# Antibody variants against a clostridial acyl carrier protein

The target is acyl carrier protein from Clostridia: MNMITKDVQKIVADLLAVDIEEVTLSARLIEDLNADSLDAVELAMSLEEHFEITVEDDEIERMNSVSDIVETIKRHRPDLEA

The starting antibody Fv, numbered sequentially along each chain: VH: EVQLLESGGGLVQPGGSLRLSCAASGFTVKKSASMWVRQAPGKGLEWVSGILGEGLIKVYADSVKGRFTISRDNSKNTLYLQMNSLRAEDTAVYYCAYYLFDPKTLTRNAIWGQGTMVTVSS VL: DIQMTQSPSTLSASVGDRVTITCRASQSIGNGLAWYQQKPGKAPKLLIYKASILPSGVPSRFSGSGSGTEFTLTISSLQPDDFATYYCQQYNMPHTFGQGTKVEIK

Here is the predicted structure of the unmutated complex.
Amino acid sequence: MNMITKDVQKIVADLLAVDIEEVTLSARLIEDLNADSLDAVELAMSLEEHFEITVEDDEIERMNSVSDIVETIKRHRPDLEA
Amino acid sequence: EVQLLESGGGLVQPGGSLRLSCAASGFTVKKSASMWVRQAPGKGLEWVSGILGEGLIKVYADSVKGRFTISRDNSKNTLYLQMNSLRAEDTAVYYCAYYLFDPKTLTRNAIWGQGTMVTVSS
Amino acid sequence: DIQMTQSPSTLSASVGDRVTITCRASQSIGNGLAWYQQKPGKAPKLLIYKASILPSGVPSRFSGSGSGTEFTLTISSLQPDDFATYYCQQYNMPHTFGQGTKVEIK
């Protein structure tokens, strides 16, 4: 498991107050992890802080699963892929 | 010090328009969720409209859709509510609010203005 | 729109009482619920978010529980500062409020 995936899973679990075991790559933020409308924005802010990136509004709208988040981070920080 | 200051309220006739402003100071409004909430005299709170992200995601209560427009100028740290086709039932104190989020501690808080009164009457 | 229904509408209590206020959603909202306190002439103050989390500075006598459609705000030992009106709010757009519960001195 690469560092992007591990870090994303931890941020999602901490923000949504769910067990890390529930935060699989296929897990959907709303349907599986019960994210609310504020969680999407706050998640984006947490990812920006951690990865030192800027997440645009249209990217926030496309982050529907944990894997979507990981792909967004990889696009912004290809230097972090192992 | 974190503060919100509403302005633009007043007396207006039915069918008229008002523009409310909410100036934020002491924090940066980038991506903070922001909203307008109103309270008619002696009544409860009613959510009116909100903005998520950098301002592209805007949502309205059914009671104001098509009449009210929310906007935010991030360079001025100011939230706006343009109210058109006003009706007597729009009479209320209008509050602006922001949800503040600390991405380091993953904690949420909220800040509210003290409100501006809008009266829609003949 | 998701309707939020609070009960009771008014509650009379004495200092030291345990106070319980309930909020019911017309459909499941997960844990996307907040509680606010409002005193006359003042703006609301956030007490609880995500159904059960207290923001910094909120006294520990306040607690929240519930998920799905049924939620509870509890004040374990009512203090003089707690006489106020309480509102629940859900965060699945649009962000609707309950109609309020006024806690009055007995």
């Amino acid at each position: 498991m690469n560092m992007i995936t591990k870090d994303v899973q931890k941020i999602v679990a901490d923000l949504l107050a769910v067990d890390i075991e529930e935060v699989t790559l296929s897990a959907r933020l709303i349907e599986d992890l019960n994210a609310d409308s504020l969680d999407a924005v706050e998640l984006a802010m947490s990812l920006e802080e951690h990865f030192e990136i800027t997440v645009e509004d249209d990217e926030i709208e496309r982050m529907n699963s944990v894997s979507d988040i990981v792909e967004t981070i990889k696009r912004h920080r290809p230097d972090l892929e192992a | 010090e974190v503060q919100l200051l509403e302005s633009g309220g007043g007396l207006v006739q039915p069918g008229g328009s008002l523009r409310l402003s909410c100036a934020a100071s002491g924090f940066t409004v980038k991506k903070s969720a922001s909203m307008w909430v109103r309270q008619a005299p002696g009544k409860g709170l009613e959510w009116v409209s909100g903005i998520l992200g950098e301002g592209l995601i805007k949502v309205y209560a059914d009671s104001v859709k098509g009449r009210f427009t929310i906007s935010r100028d991030n360079s001025k740290n100011t939230l706006y509510l343009q109210m058109n086709s006003l009706r007597a039932e729009d009479t209320a104190v209008y509050y602006c609010a922001y949800y503040l989020f600390d991405p380091k501690t993953l904690t949420r808080n909220a800040i509210w203005g003290q409100g501006t009164m809008v009266t829609v009457s003949s | 729109d998701i309707q939020m229904t609070q009960s009771p509408s008014t509650l009379s209590a004495s200092v030291g009482d345990r106070v319980t206020i309930t909020c019911r959603a017309s459909q499941s909202i997960g844990n996307g619920l907040a509680w606010y306190q409002q005193k006359p002439g003042k703006a609301p103050k956030l007490l609880i978010y995500k159904a059960s989390i207290l923001p910094s500075g909120v006294p520990s006598r306040f607690s929240g529980s519930g998920s799905g459609t049924e939620f509870t705000l509890t004040i374990s030992s009512l203090q003089p500062d707690d006489f106020a009106t309480y509102y629940c709010q859900q965060y699945n757009m649009p962000h609707t409020f309950g109609q309020g519960t006024k806690v009055e001195i007995k």

All structures and binding effects here are computed, not measured.

## Heavy G55D, Y99G, R108K and light K50S

Does this variant improve binding?

Prediction: No, it is a large regression. In the parent sequence, heavy R108 (CDR-H3) and light K50 (CDR-L2) form salt bridges with target D36 and D39, heavy Y99 packs against target L38, and heavy G55 grazes target D57. The variant has no reliable pose, so no single substitution can be blamed.

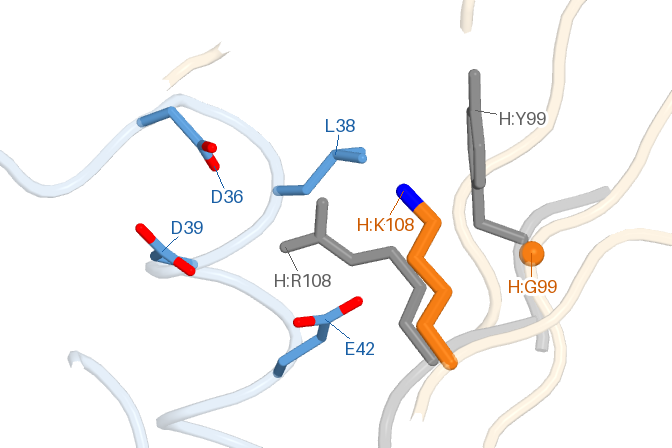
Heavy R108K and Y99G overlaid on the parent pose near target D36, L38, D39 and E42, with old side chains gray, new ones orange and target residues blue. These views use one predicted model apiece and draw its polar contacts as dashes; some don't hold up in repeat predictions, and the text doesn't count them.

## Heavy R108L

True or false: heavy R108L costs some binding.

Prediction: True, binding is lost. Arginine pairs with target D36, D39 and E42, whereas uncharged leucine only brushes target L38 and E42. Light K50 trades target D36 for E42, and light H95 loses its hydrogen bond to target S37. This acidic cluster appears to need positive charge.

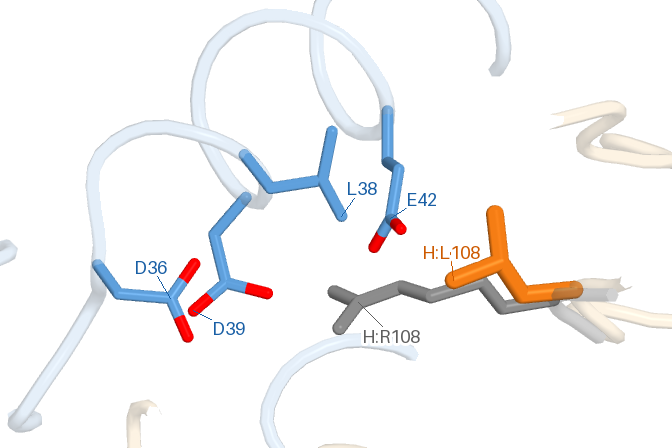
Heavy R108L beside target D36, L38, D39 and E42.

## Heavy E54P

Is this variant worse at binding than the parent sequence?

Prediction: No, it is better. The CDR-H2 glutamate makes a backbone hydrogen bond to target D57 but sits near the like charge of target E56. Proline instead packs against target D57, I60 and E61. Relieved repulsion and new packing probably outweigh small contact losses at heavy K31 and light M93. Heavy E54P is carried forward.

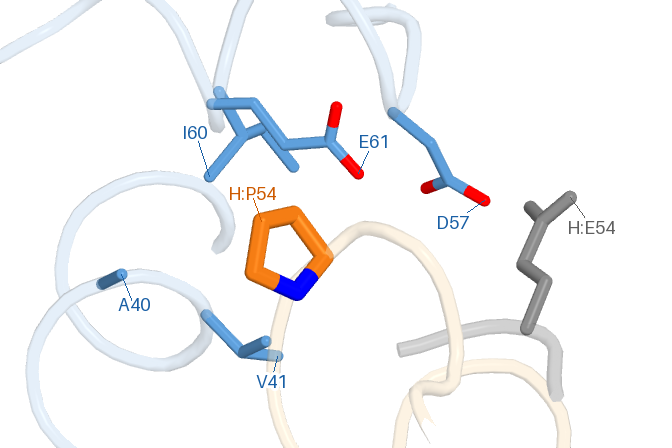
Heavy E54P with target D57, I60 and E61.

## Heavy R108F

Does heavy R108F improve binding?

Prediction: No, it is a regression. The ring lies against target L38, V41 and E42 but cannot form arginine's salt bridges. The pose shifts, pulling heavy P54 off target I60 and E61, and heavy F101 off target L15. A new bridge from heavy K30 to target E56 apparently cannot compensate.

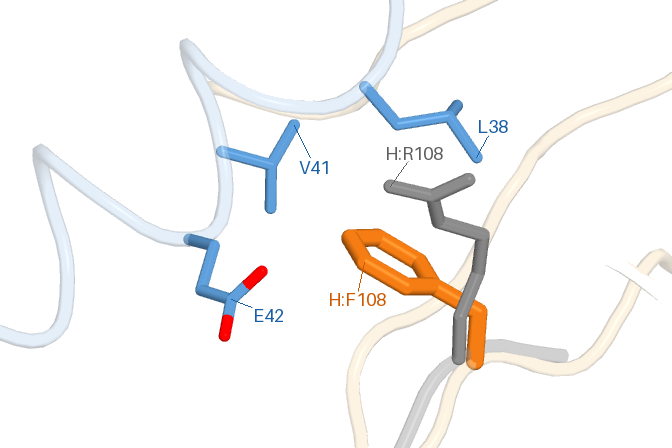
Heavy R108F with target L38, V41 and E42.

## Heavy L52G, F101Q, R108Y and light Y91H

True or false: this variant gives up some binding.

Prediction: True, and the loss is large. No dependable pose emerges. The substitutions remove heavy R108's charge and the heavy F101 ring that covers target L15, E42 and M45. They also alter light Y91, against target D36, and heavy L52, near target L38. Their effects cannot be separated.

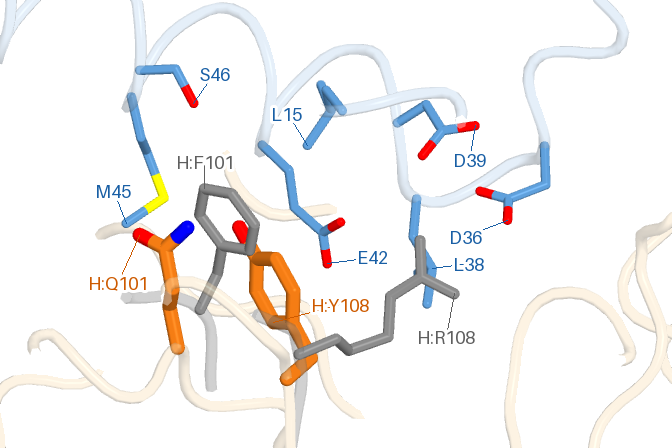
Heavy R108Y and F101Q overlaid on the parent pose near target L15, D36, D39, E42 and M45.

## Heavy L52S and F101Y

Does this variant bind worse than the parent sequence?

Prediction: Yes, it is worse. Heavy Y101 (CDR-H3) keeps phenylalanine's packing and adds a hydrogen bond to target S46. However, heavy S52 (CDR-H2) loses leucine's faint touch on target L38, and light K50 loses its bridge to target D36. Either substitution could be responsible.

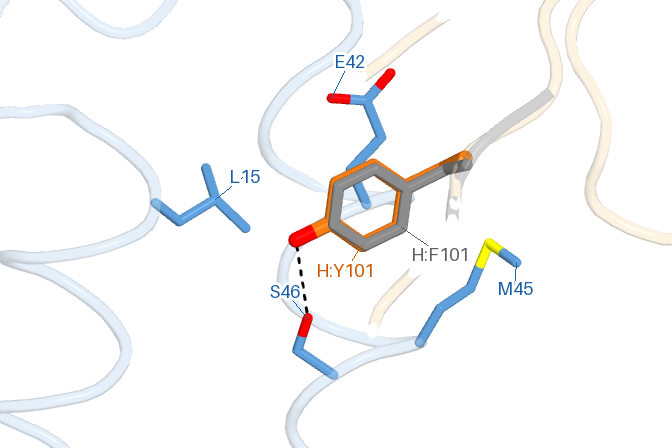
Heavy F101Y among target L15, E42, M45 and S46.

## Heavy G53S, L106R and light K50Y, H95Y

Is this variant an improvement in binding?

Prediction: No, it is a regression. Heavy S53 gains packing on target V41, and heavy R106 turns packing on target D14 into a salt bridge while reaching target I11. Light Y50 contacts target L16 and A17 but abandons lysine's bridges to target D36 and D39. Light Y95 loses histidine's hydrogen bond to target S37. These light-chain losses plausibly outweigh the gains.

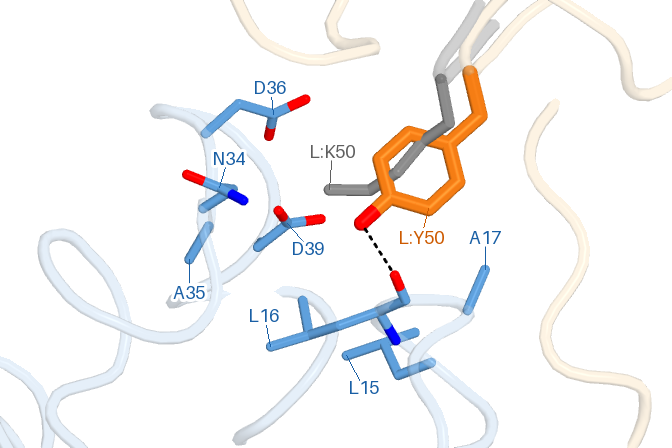
Light K50Y with target L16, A17, D36 and D39.

## Heavy P54Q

True or false: heavy P54Q costs some binding.

Prediction: True, binding is lost. Proline's packing on target D57, I60 and E61 shrinks to a glancing contact with D57, although heavy L56 now packs there. Glutamine is also uncharged, so proline's shape or rigidity probably matters beyond removing the original negative charge.

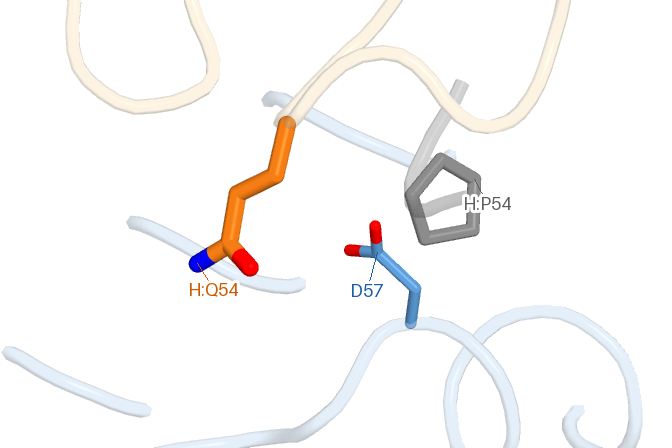
Heavy P54Q beside target D57.

## Heavy P103S, R108K and light G30S, H95S

Is this variant a worse binder than the parent sequence?

Prediction: Yes, it is far worse. Heavy K108 keeps the bridges to target D39 and E42 but not D36. Heavy S103 gives up proline's packing on target M45 and E49, instead touching S46 and hydrogen bonding to E49. Light S30 gains a hydrogen bond to target N34, while light S95 loses the one to target S37. Lysine may lack the spread of arginine's charged group, but this variant does not isolate that effect.

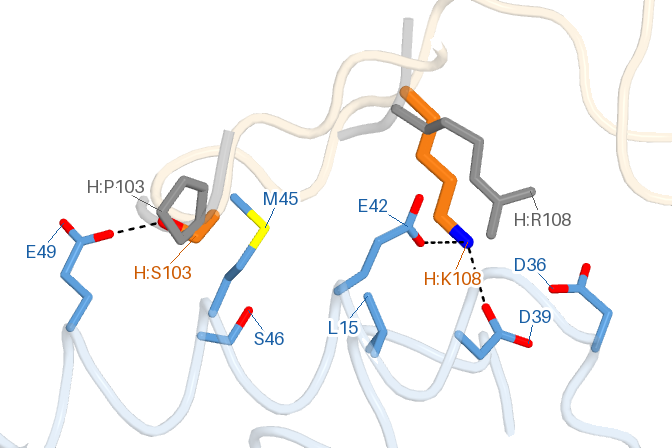
Heavy R108K and P103S with target D36, D39, E42, M45, S46 and E49.

## Heavy A33L and R108W

Does this variant improve binding?

Prediction: No, it is a large regression. Heavy L33 (CDR-H1) extends alanine's slight contact with target L38 into packing on S37, L38 and V41. Heavy W108 packs nearby and hydrogen bonds to target E42, but the salt bridges disappear. The pose shifts, with the same losses at heavy P54 and F101 as under heavy R108F, suggesting that bulk cannot replace charge.

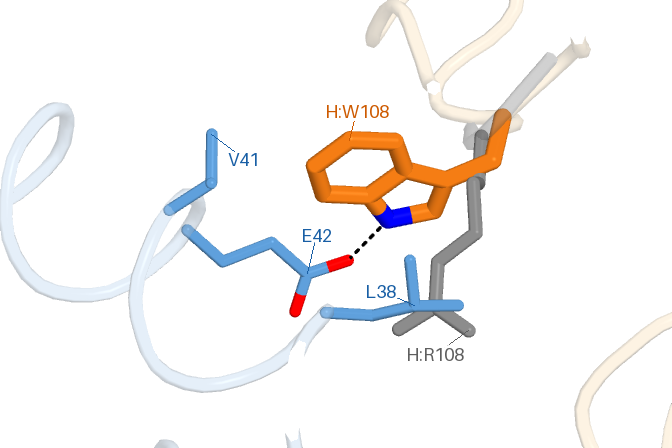
Heavy R108W with target L38, V41 and E42.

## Light G30N

True or false: light G30N costs some binding.

Prediction: False; binding stays about the same. In CDR-L1, asparagine packs against and hydrogen bonds to target N34, which glycine only skims. The new bond may merely replace one with water. The parent sequence is unchanged.

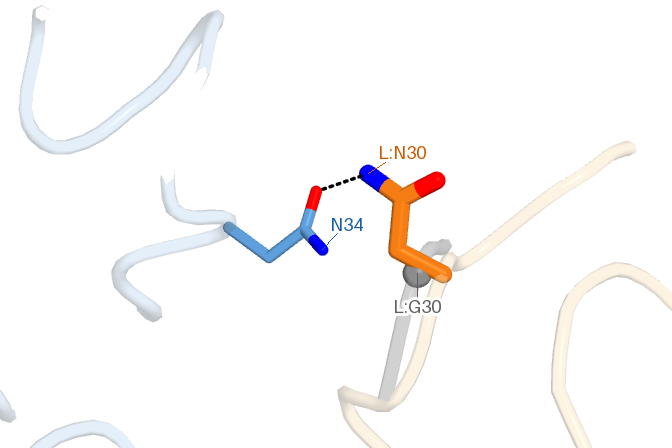
Light G30N beside target N34.

## Heavy K31R

Is this variant worse at binding than the parent sequence?

Prediction: No, it is better. In CDR-H1, arginine keeps lysine's salt bridge to target E48 and hydrogen bond to the target V55 backbone. It adds a bridge to target D57 and packing on V41, probably because its broad guanidinium group can span separate acids. Heavy K31R is carried forward.

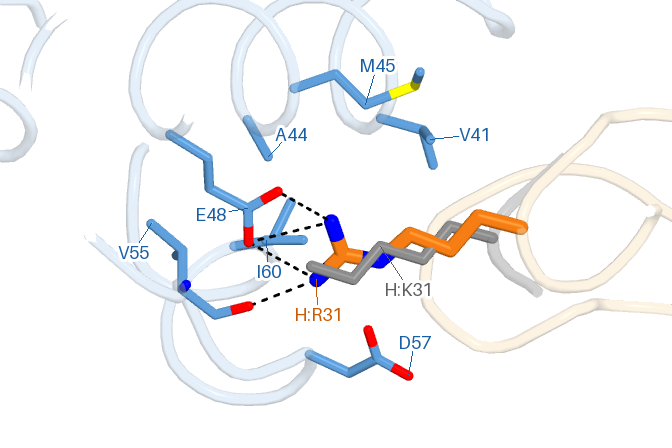
Heavy K31R with target V41, E48, V55 and D57.

## Light Y91F and M93L

Does this variant improve binding?

Prediction: Yes, it is an improvement. In CDR-L3, light F91 keeps tyrosine's packing on target D36, adds L38, and hydrogen bonds through its backbone to S37. Light L93 rests against target S37, which methionine only grazes. The pair seems to fit this target loop more closely, though neither earns the credit alone. Both are carried forward.

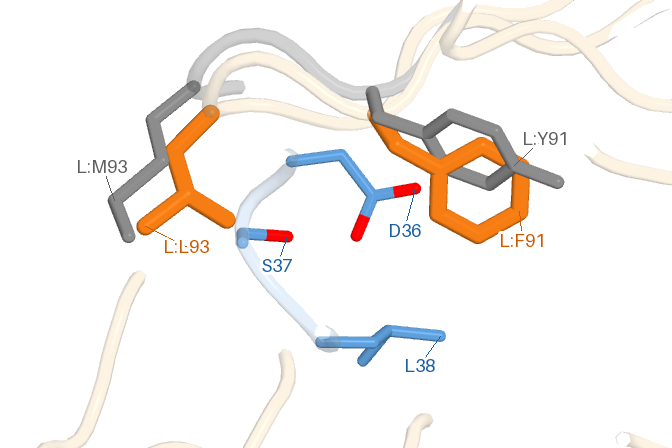
Light Y91F and M93L with target D36, S37 and L38.

## Heavy L52F

True or false: heavy L52F costs some binding.

Prediction: False; binding is retained at about the same level. Packing at this CDR-H2 position moves from target S37 to L38, and heavy G55 loses a backbone hydrogen bond to target D57. The changes may cancel, and the parent sequence stands.

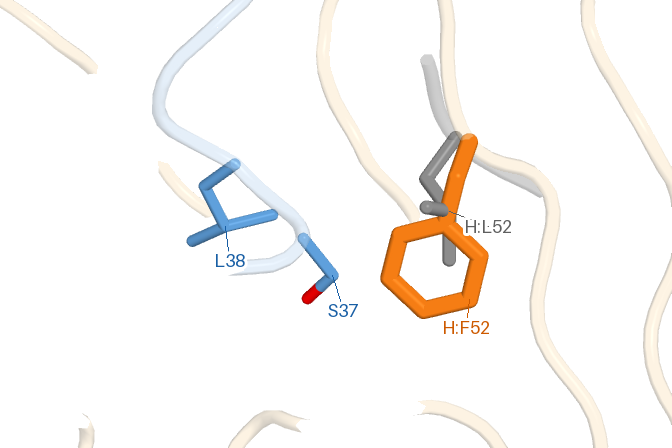
Heavy L52F with target S37 and L38.

## Heavy L52F, Y99S, L106I and light G32N

Does this variant bind worse than the parent sequence?

Prediction: No, it is better. Heavy I106 (CDR-H3) packs against target I11, D14 and L15, whereas leucine contacts S46. Light N32 (CDR-L1) turns glycine's faint contact with target D36 into packing and hydrogen bonds to the target N34 backbone. Heavy F52 covers target S37 and L38, and heavy S99 keeps tyrosine's contact with L38. Since heavy L52F alone changes little, the gain probably involves the other substitutions. All are kept.

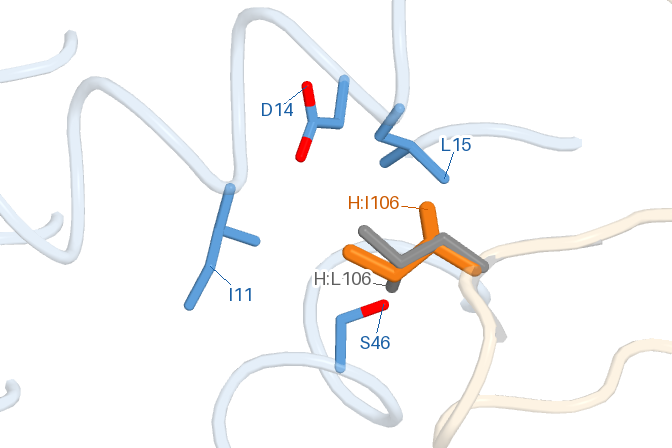
Heavy L106I with target I11, D14, L15 and S46.

## The resulting design

This last variant is the best overall, with a confidently modelled interface and far better predicted binding than the start: VH: EVQLLESGGGLVQPGGSLRLSCAASGFTVKRSASMWVRQAPGKGLEWVSGIFGPGLIKVYADSVKGRFTISRDNSKNTLYLQMNSLRAEDTAVYYCAYSLFDPKTITRNAIWGQGTMVTVSS VL: DIQMTQSPSTLSASVGDRVTITCRASQSIGNNLAWYQQKPGKAPKLLIYKASILPSGVPSRFSGSGSGTEFTLTISSLQPDDFATYYCQQFNLPHTFGQGTKVEIK

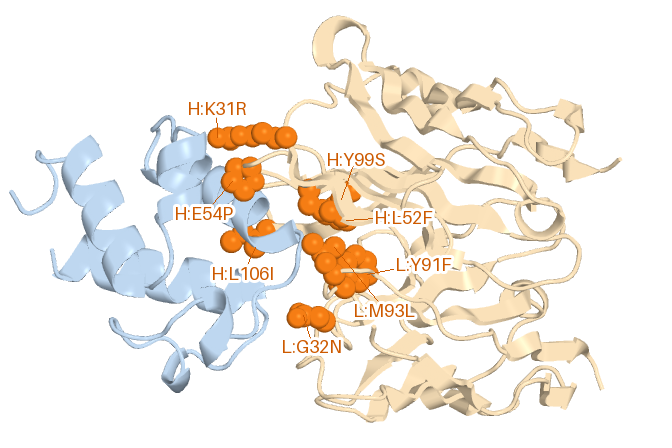
The final complex, with the target pale blue, the binder pale orange and side chains that differ from the start as orange spheres.

## What this target wants

The predictions favor positive charge facing the target's acids: heavy R108 at D36, D39 and E42, light K50 at D36 and D39, and heavy R31 at E48 and D57.

They also favor close nonpolar packing: heavy P54 at target I60, heavy F101 and P103 at target M45, and light F91 and L93 along target D36 to L38. Light H95 supplies a hydrogen bond to target S37. Heavy I106 and light N32 look useful, though they are supported only in combination.

The predictions argue against glutamate or glutamine at heavy 54, and against trading heavy R108 for nonpolar bulk; every variant that replaces this arginine fares worse. An added hydrogen bond alone does not ensure better predicted binding.